The target was large ribosomal subunit protein bL21, from bacteria.

Target sequence: MYAIIKTGGKQYRVEKDMVLFVGKLTTDEGQKFETSEVLFLKAGENDYKTGAPFVAGAKVTGTVLAHGKAPKVITFKKKRRKGFQKKQGHRQDYTKIQITDIQG

Starting nanobody, numbered sequentially along the chain rather than by an antibody scheme: QVQLVESGGGLVQAGGSLRLSCAASGSSIRDYIVGWYRQAPGKQREVVATSLSNGKAFYADSVKGRFTISRDNDKNTVDLQMNNLKPEDTADYYCRAEEDLEPYYGPHYWGQGTQVTVSS

Structure prediction before any mutation:
């Protein structure tokens, strides 16, 4: 079973118990993350729902584990640019969450 | 690749205590998120406690104040101290490890579980 959710203008494929990074949320660490903005839900083989725009009655719940910056990413392009690749690389603000339940 | 083996389960009276241990081998858990999960008969598996790689811990509301997760990177273990046990804590308890480095659906590892039964 998995769902596709929309948060912070981005889409994420999520499964129960999964830990993932999403765009920074304002929810404090240890508090519940909850969304009904579920674009797609696959409950099993041949058992799926597509939202228009959201799947009615679907909800994804999780726990906010941490806020911070994503791990540093070193790309081939950064090594080729003069001066700019001497910066410490981009780390975007993120929120780490653990999915605890998917309803639908 | 990480292999996980749980131990410490058993039968205990309500109000009692148990300490579960998750022993890891194959790789160090230093860079892993490690959690304890439980599944009662006929219910979905639920997360009980989560330890981030830096040692920060989170708990399900049903166990806050009663359960404590702790990690020991030198022994390569993650323990769950369970106090003031209740019959509703009866379940199979599982350890799960996932690498704490990338936002993705990467590999995770489960132990085989240890049974906890709390009698009234």
């Amino acid at each position: 079973m998995y769902a596709i959710i929309k948060t912070g203008g981005k889409q994420y494929r999520v499964e129960k118990d999964m830990v993932l990074f999403v765009g920074k949320l304002t929810t404090d660490e240890g508090q519940k993350f909850e969304t009904s903005e579920v674009l797609f839900l696959k409950a099993g083989e041949n058992d799926y729902k597509t939202g228009a725009p959201f799947v009615a009655g679907a909800k994804v719940t999780g726990t906010v584990l941490a806020h911070g910056k994503a791990p540093k990413v070193i790309t081939f392009k950064k090594k080729r640019r003069k001066g700019f690749q001497k910066k410490q690389g981009h780390r975007q603000d993120y929120t780490k969450i653990q999915i605890t339940d998917i309803q639908g | 690749q990480v292999q996980l083996v749980e131990s410490g389960g058993g039968l205990v009276q309500a109000g009692g205590s148990l300490r579960l241990s998750c022993a890891a081998s194959g790789s160090s858990i230093r860079d892993y998120i490690v959690g304890w999960y439980r599944q009662a008969p006929g219910k979905q598996r639920e997360v009980v406690a989560t330890s981030l790689s830096n040692g920060k811990a989170f708990y399900a509301d049903s166990v806050k104040g009663r359960f404590t997760i702790s990690r020991d990177n030198d022994k390569n273990t993650v323990d769950l101290q369970m106090n003031n046990l209740k019959p509703e804590d009866t379940a199979d308890y599982y350890c799960r490890a996932e690498e704490d480095l990338e936002p993705y659906y990467g590999p995770h590892y489960w132990g085989q579980g240890t049974q906890v039964t709390v009698s009234s």

All structures and all effects of mutations described here were predicted by computation, not measured.

The first mutant had isoleucine in place of the binder's Leu52 (CDR2) and tryptophan in place of Asp100 (CDR3). Neither old residue had known partners, because the starting nanobody could not be placed reliably on the target. The predicted call was reduced binding. The mutant's placement was also uncertain, so no contact explained the drop, and the starting sequence remained the current lead.

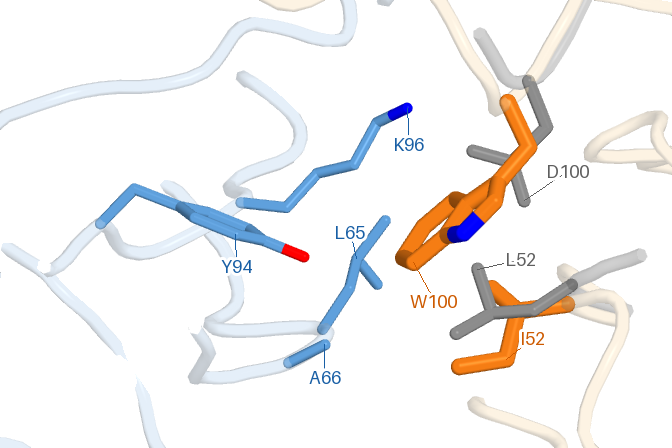
Trp100 and Ile52 near target Leu65, Ala66, Tyr94 and Lys96, with old side chains gray, new ones orange and target residues blue. Each close-up shows one of several predicted models, with close polar atoms joined by dashes; some don't hold up in repeat predictions, and the text doesn't count them.

Next came isoleucine in place of Lys56 (CDR2) and lysine in place of Tyr105 (CDR3), again at positions with unknown partners. Computed against the current lead, the outcome was negative for binding. No dependable binding mode emerged to show why, and both mutations were dropped.

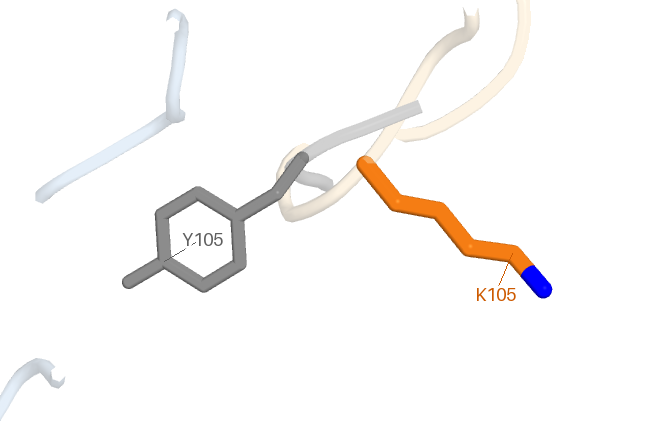
Lysine in place of Tyr105, with the old binder overlaid on the new pose and no target residue close enough to draw.

Another mutant put glutamine in place of Glu98 and glycine in place of Pro103, both in CDR3 and neither with established contacts. As far as predicted binding went, the pair was about neutral. Removing a charge and loosening the backbone left the placement unresolved, and the current lead stood.

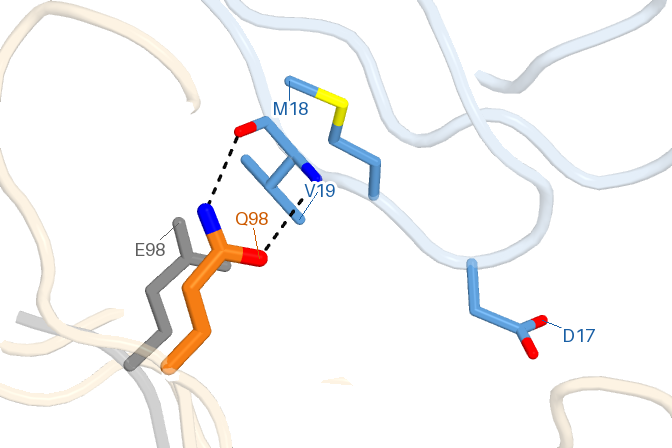
Glutamine in place of Glu98, near target Asp17, Met18 and Val19.

Glycine went in place of Phe58, a CDR2 residue whose partners were likewise undefined. On a quick computational pass, it seemed to hurt binding and was not kept. Glycine gives up a large contact surface and adds flexibility, but without a trustworthy structure either explanation was a guess.

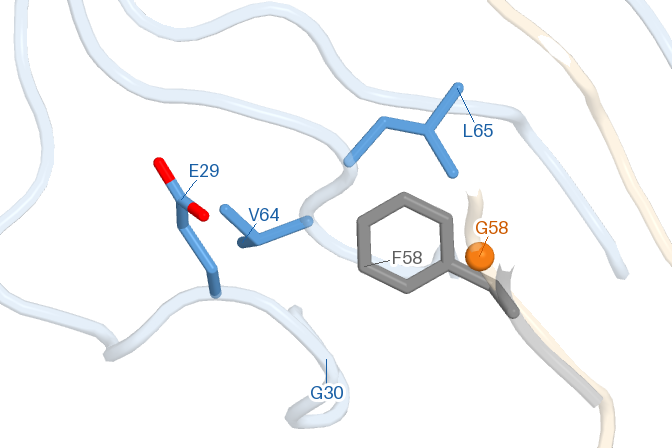
Glycine in place of Phe58, near target Glu29, Gly30, Val64 and Leu65.

The binder was then modified with aspartate in place of Phe58 and arginine in place of Glu102 (CDR3), neither of which had a known contact. Its predicted affinity fell. The model still could not settle on a placement, leaving the cause open and the current lead unchanged.

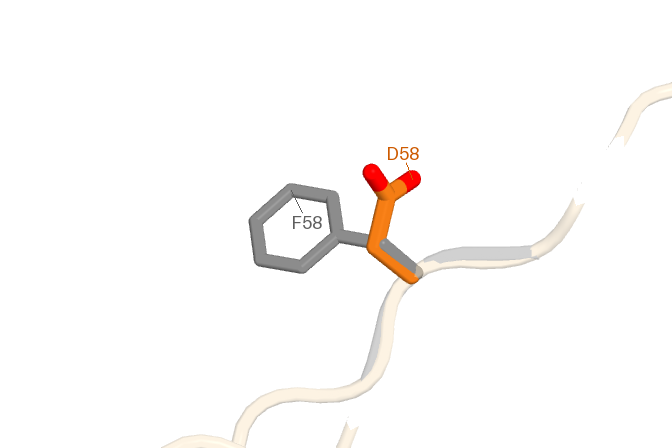
Aspartate in place of Phe58, with the old binder overlaid on the new pose and no target residue within drawing range.

Glutamine in place of Glu98 returned, now with valine in place of Tyr105, both at positions still lacking defined partners. The predicted call was enhanced binding, and this mutant became the current lead. A credible interface appeared, in which Val105 lay against target Val19 and Phe21 while Gln98 grazed Val19. A compact nonpolar side chain plausibly suited that hydrophobic strand, though neither mutation was tested alone here.

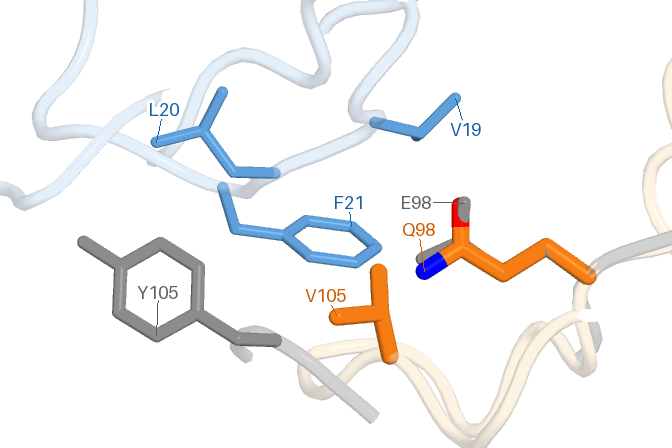
Val105 and Gln98 near target Val19, Leu20 and Phe21, with the old binder overlaid on the new pose.

The next mutant had tyrosine in place of Glu102. The glutamate had rested against target Phe21 and Tyr94, with a hydrogen bond to Tyr94 and a salt bridge to target Lys96. The computed outcome was strongly positive for binding, making this the current lead.

Tyr102 kept both aromatic neighbours and also reached target Ala70 and Pro71. Covering this largely nonpolar patch with a ring was probably worth more than the lost polar bonds. Elsewhere, binder Gln98 settled against target Val19 and hydrogen-bonded to its backbone, and binder Arg96 met target Asp17. Binder Pro103 left target Tyr94, and Val105 left Val19 and Phe21.

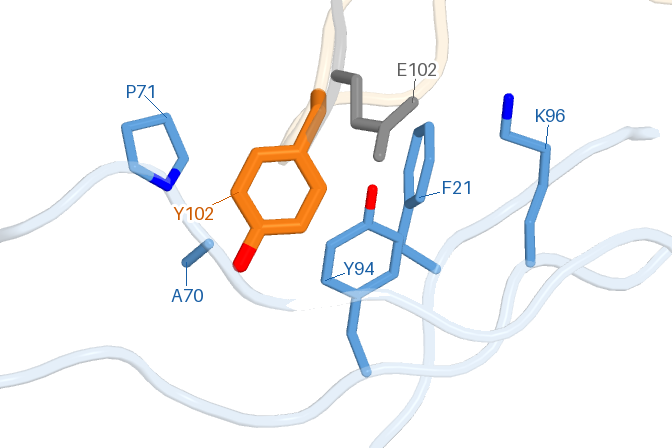
Tyrosine in place of Glu102, among target Phe21, Ala70, Pro71, Tyr94 and Lys96.

Asparagine went in place of Lys56, which had formed a salt bridge with target Glu29. For predicted binding, the mutation was roughly neutral, and it was not adopted. Asn56 made no lasting contact with the target, suggesting that the salt bridge contributed little, as is common for ion pairs exposed to water.

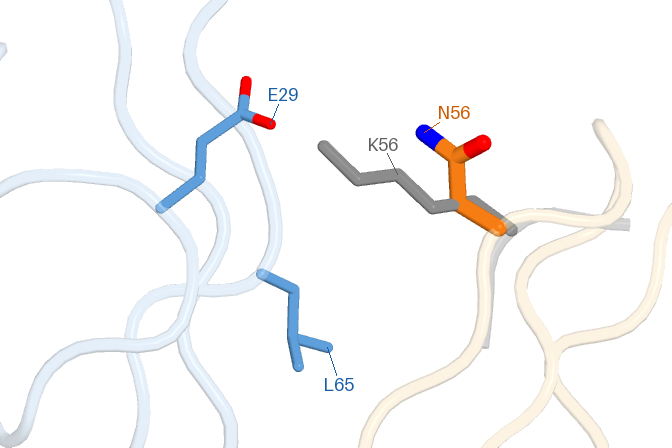
Asparagine in place of Lys56, near target Glu29 and Leu65.

Leucine was tried in place of Tyr102, whose ring spanned target Phe21, Ala70, Pro71 and Tyr94. In the model it seemed to hurt binding badly, so tyrosine stayed. Leu102 retained the other partners but no longer reached Ala70. Hydrophobicity alone was apparently insufficient, and the site probably favored the length and flat face of tyrosine.

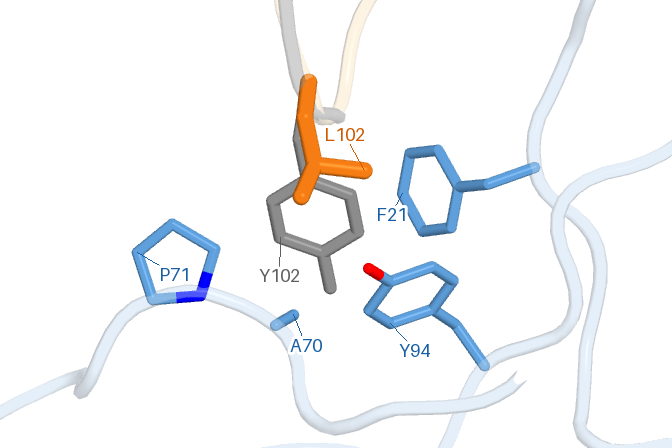
Leucine in place of Tyr102, beside target Phe21, Ala70, Pro71 and Tyr94.

Leucine in place of Phe58 was combined with threonine in place of Tyr102. Phe58 had lain against target Gly30 and Leu65, and Tyr102 on the patch around Phe21. Predicted affinity fell sharply, and the pair was discarded. The binder could no longer be placed reliably. Losing Tyr102 was a likely cause given the preceding mutant, but the share due to Leu58 was unknown.

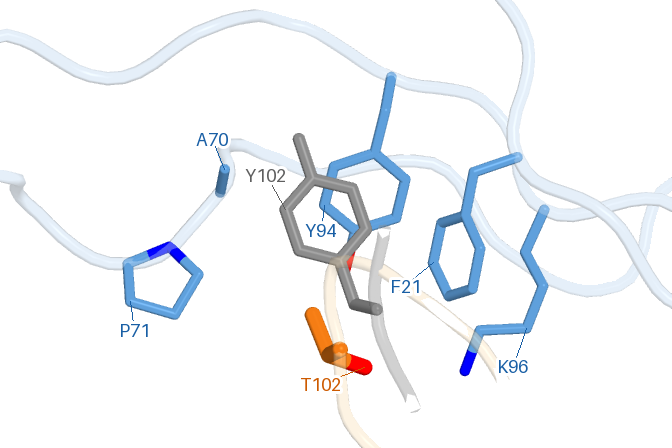
Threonine in place of Tyr102, near target Phe21, Ala70, Pro71, Tyr94 and Lys96.

A CDR3 mutant carried isoleucine in place of Gln98 and arginine in place of Tyr104. Gln98 had touched target Val19 and hydrogen-bonded to its backbone, whereas Tyr104 only brushed Phe21. The predicted call was little change in binding, and the current lead stood.

Ile98 kept the Val19 contact without the hydrogen bond, and Arg104 stayed marginal. Binder Val105 moved from target Met18 to Val19 and Phe21, while binder Ile33 left Val19 and Arg96 left Asp17. The gains and losses may have cancelled.

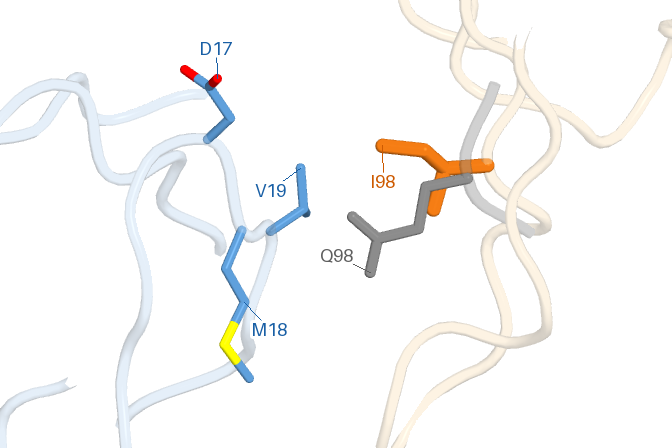
Isoleucine in place of Gln98, beside target Asp17, Met18 and Val19.

Histidine then went in place of Phe58, the neighbour of target Gly30 and Leu65. Computed against the current lead, the outcome was positive for binding, and the mutation was carried forward. His58 still lay against Leu65, added a hydrogen bond to its backbone and touched Glu29 instead of Gly30. Binder Lys56 also drew against Glu29. The likely advantage was a ring that could both cover a nonpolar side chain and satisfy a backbone polar group.

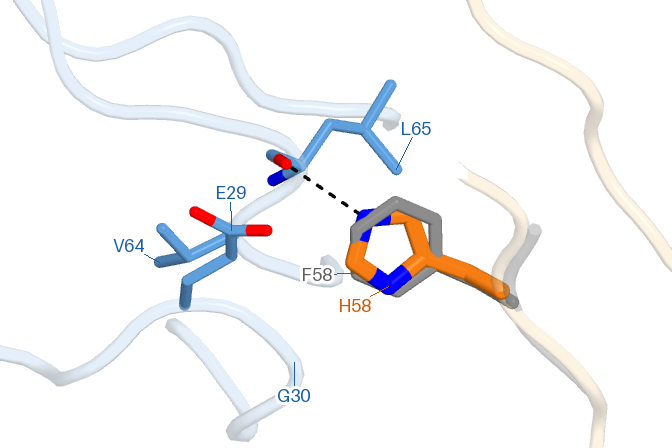
Histidine in place of Phe58, beside target Glu29, Gly30, Val64 and Leu65.

The following mutant had aspartate in place of Ile33 (CDR1) and isoleucine in place of Leu101 (CDR3). Ile33 had contacted target Val19, and Leu101 had just skimmed Phe21. As far as predicted binding went, the pair was beneficial, and it became the current lead.

Asp33 formed a salt bridge with target Lys96, Ile101 remained peripheral, and His58 lost its contact with Glu29. The new charge pairing was a plausible explanation, although the mutations were never separated.

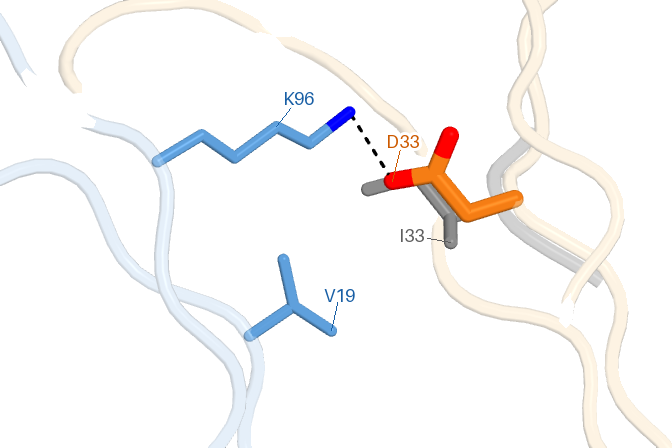
Aspartate in place of Ile33, with target Val19 and Lys96.

Arginine in place of Tyr102 was paired with tryptophan in place of Tyr104. The former tyrosine had covered target Phe21, Ala70, Pro71 and Tyr94, and the latter only the fringe of Phe21. A quick pass predicted much weaker binding, and neither mutation was kept.

Arg102 held Phe21 and Tyr94 but lost Ala70 and Pro71, while Trp104 added little. Binder Gln98 lost its hydrogen bond and Arg96 left target Asp17, despite new contacts from binder Gln44 and Val105. A flexible, charged side chain was probably a poor substitute for the ring at 102.

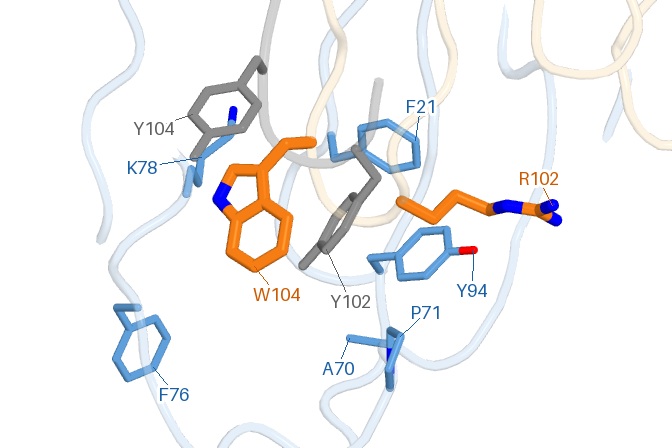
Arg102 and Trp104 near target Phe21, Ala70, Pro71, Phe76, Lys78 and Tyr94.

Glutamate was restored in place of Gln98, the hydrogen-bond partner of the target's Val19 backbone. The binder's predicted affinity fell steeply, so glutamine stayed. Glu98 still touched Val19 but lost the bond, and binder Val105 left target Met18, with a few contacts gained elsewhere.

Unlike an amide, a carboxylate cannot donate a hydrogen bond. Since the Ile98 and Arg104 mutant had lost that bond at little cost, the likelier problem was a negative charge beside nonpolar Val19 and near target Asp17.

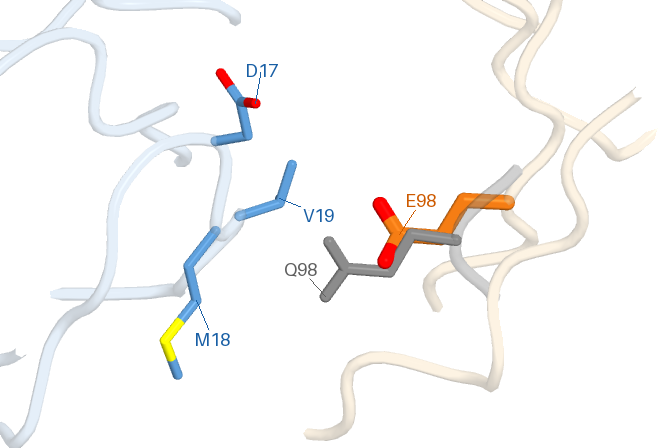
Glutamate in place of Gln98, beside target Asp17, Met18 and Val19.

Arginine went in place of Leu52, which had rested against target Leu65. The predicted call was greatly reduced binding, and the mutation was dropped. No reliable placement survived, so the cause could only be inferred: a long, charged side chain probably disrupted a close fit between the leucines.

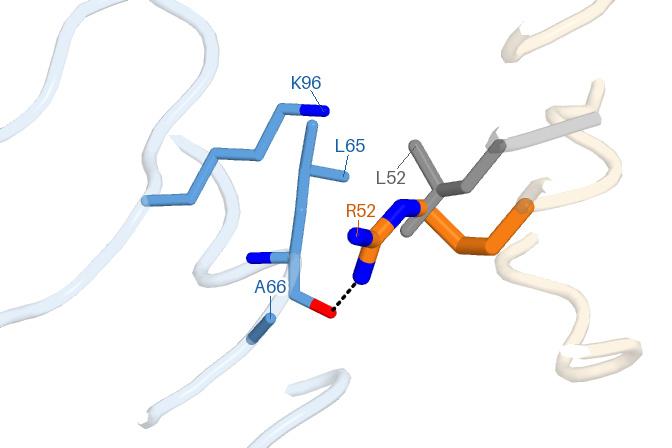
Arginine in place of Leu52, near target Leu65, Ala66 and Lys96.

Isoleucine in place of Gln98 was revisited with phenylalanine in place of Tyr102. These replaced the residue bonded to target Val19 and the ring on target Phe21, Ala70, Pro71 and Tyr94. The computed outcome was negative for binding, and the current lead stood.

Phe102 kept all of tyrosine's partners, while Ile98 touched Val19 without a hydrogen bond. Binder Arg96 left target Asp17, and Val105 shifted from Met18 to Val19 and Phe21. The drop was milder than with nonaromatic residues at 102, consistent with a preference for a ring, but it could not be assigned to the missing hydroxyl or to Ile98.

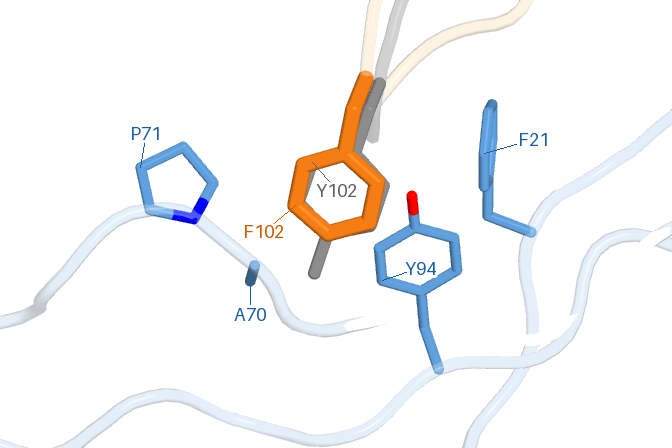
Phenylalanine in place of Tyr102, among target Phe21, Ala70, Pro71 and Tyr94.

Alanine in place of Tyr102 came with isoleucine in place of Pro103. The tyrosine had filled the patch around target Phe21, which the proline only grazed. For predicted binding, the pair was highly detrimental and was not adopted. Ala102 scarcely reached Phe21, and Ile103 took over target Ala70 and Pro71. Contacts with target Asp17 and Met18 were also lost. A neighbouring side chain apparently could not stand in for the ring, though removing proline may also have unsettled the loop.

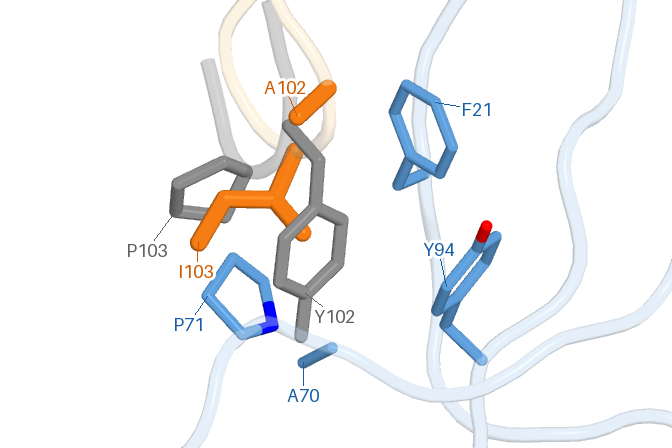
Ala102 and Ile103 near target Phe21, Ala70, Pro71 and Tyr94.

Valine in place of Ile101, which skimmed target Phe21, was combined with arginine in place of Tyr102, which spanned Phe21, Ala70, Pro71 and Tyr94. In the model this seemed to hurt binding severely, and the current lead stood.

Val101 had no stable contact, and Arg102 again missed Ala70 and Pro71. Binder Gln98 came away from target Val19 and Arg96 from Asp17. The resemblance to the Arg102 and Trp104 mutant pointed to their shared mutation as the probable cause.

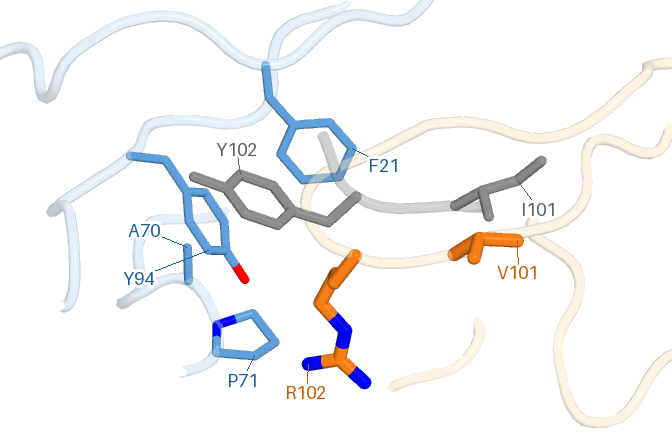
Arg102 and Val101 near target Phe21, Ala70, Pro71 and Tyr94.

The best design overall differed from the start by Asp33, His58, Gln98, Ile101, Tyr102 and Val105. It had a confidently modelled interface and far better predicted binding than the starting nanobody.

Final sequence: QVQLVESGGGLVQAGGSLRLSCAASGSSIRDYDVGWYRQAPGKQREVVATSLSNGKAHYADSVKGRFTISRDNDKNTVDLQMNNLKPEDTADYYCRAQEDIYPYVGPHYWGQGTQVTVSS

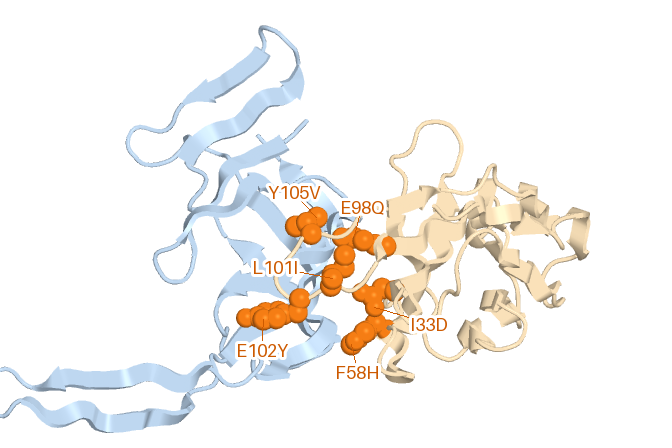
The final complex, with the target pale blue, the binder pale orange and side chains that differ from the start as orange spheres.

Above all, the predictions favored tyrosine at binder position 102, covering target Phe21, Ala70, Pro71 and Tyr94. Along the target strand from Asp17 to Leu20, they favored an uncharged residue at 98, with glutamine bonding to the Val19 backbone. This was supported by binder Arg96 bonding to the Asp17 backbone and by compact Val105 against Met18 and Leu20. At target Leu65, they favored leucine at binder position 52 and a hydrogen-bonding ring, histidine, at 58.

Target Lys96 was met by acidic side chains, binder Asp33 and Asp100. Framework residues also took part, though they were never varied: Tyr37 contacted target Asp17 and hydrogen-bonded to target Gln98, and the backbone of Arg45 bonded to target Lys16. The salt bridge from binder Lys56 to target Glu29 appeared dispensable, and binder positions 101 and 104 were peripheral. The predictions argued against small, aliphatic or charged residues at 102, a negative charge at 98 and arginine at 52.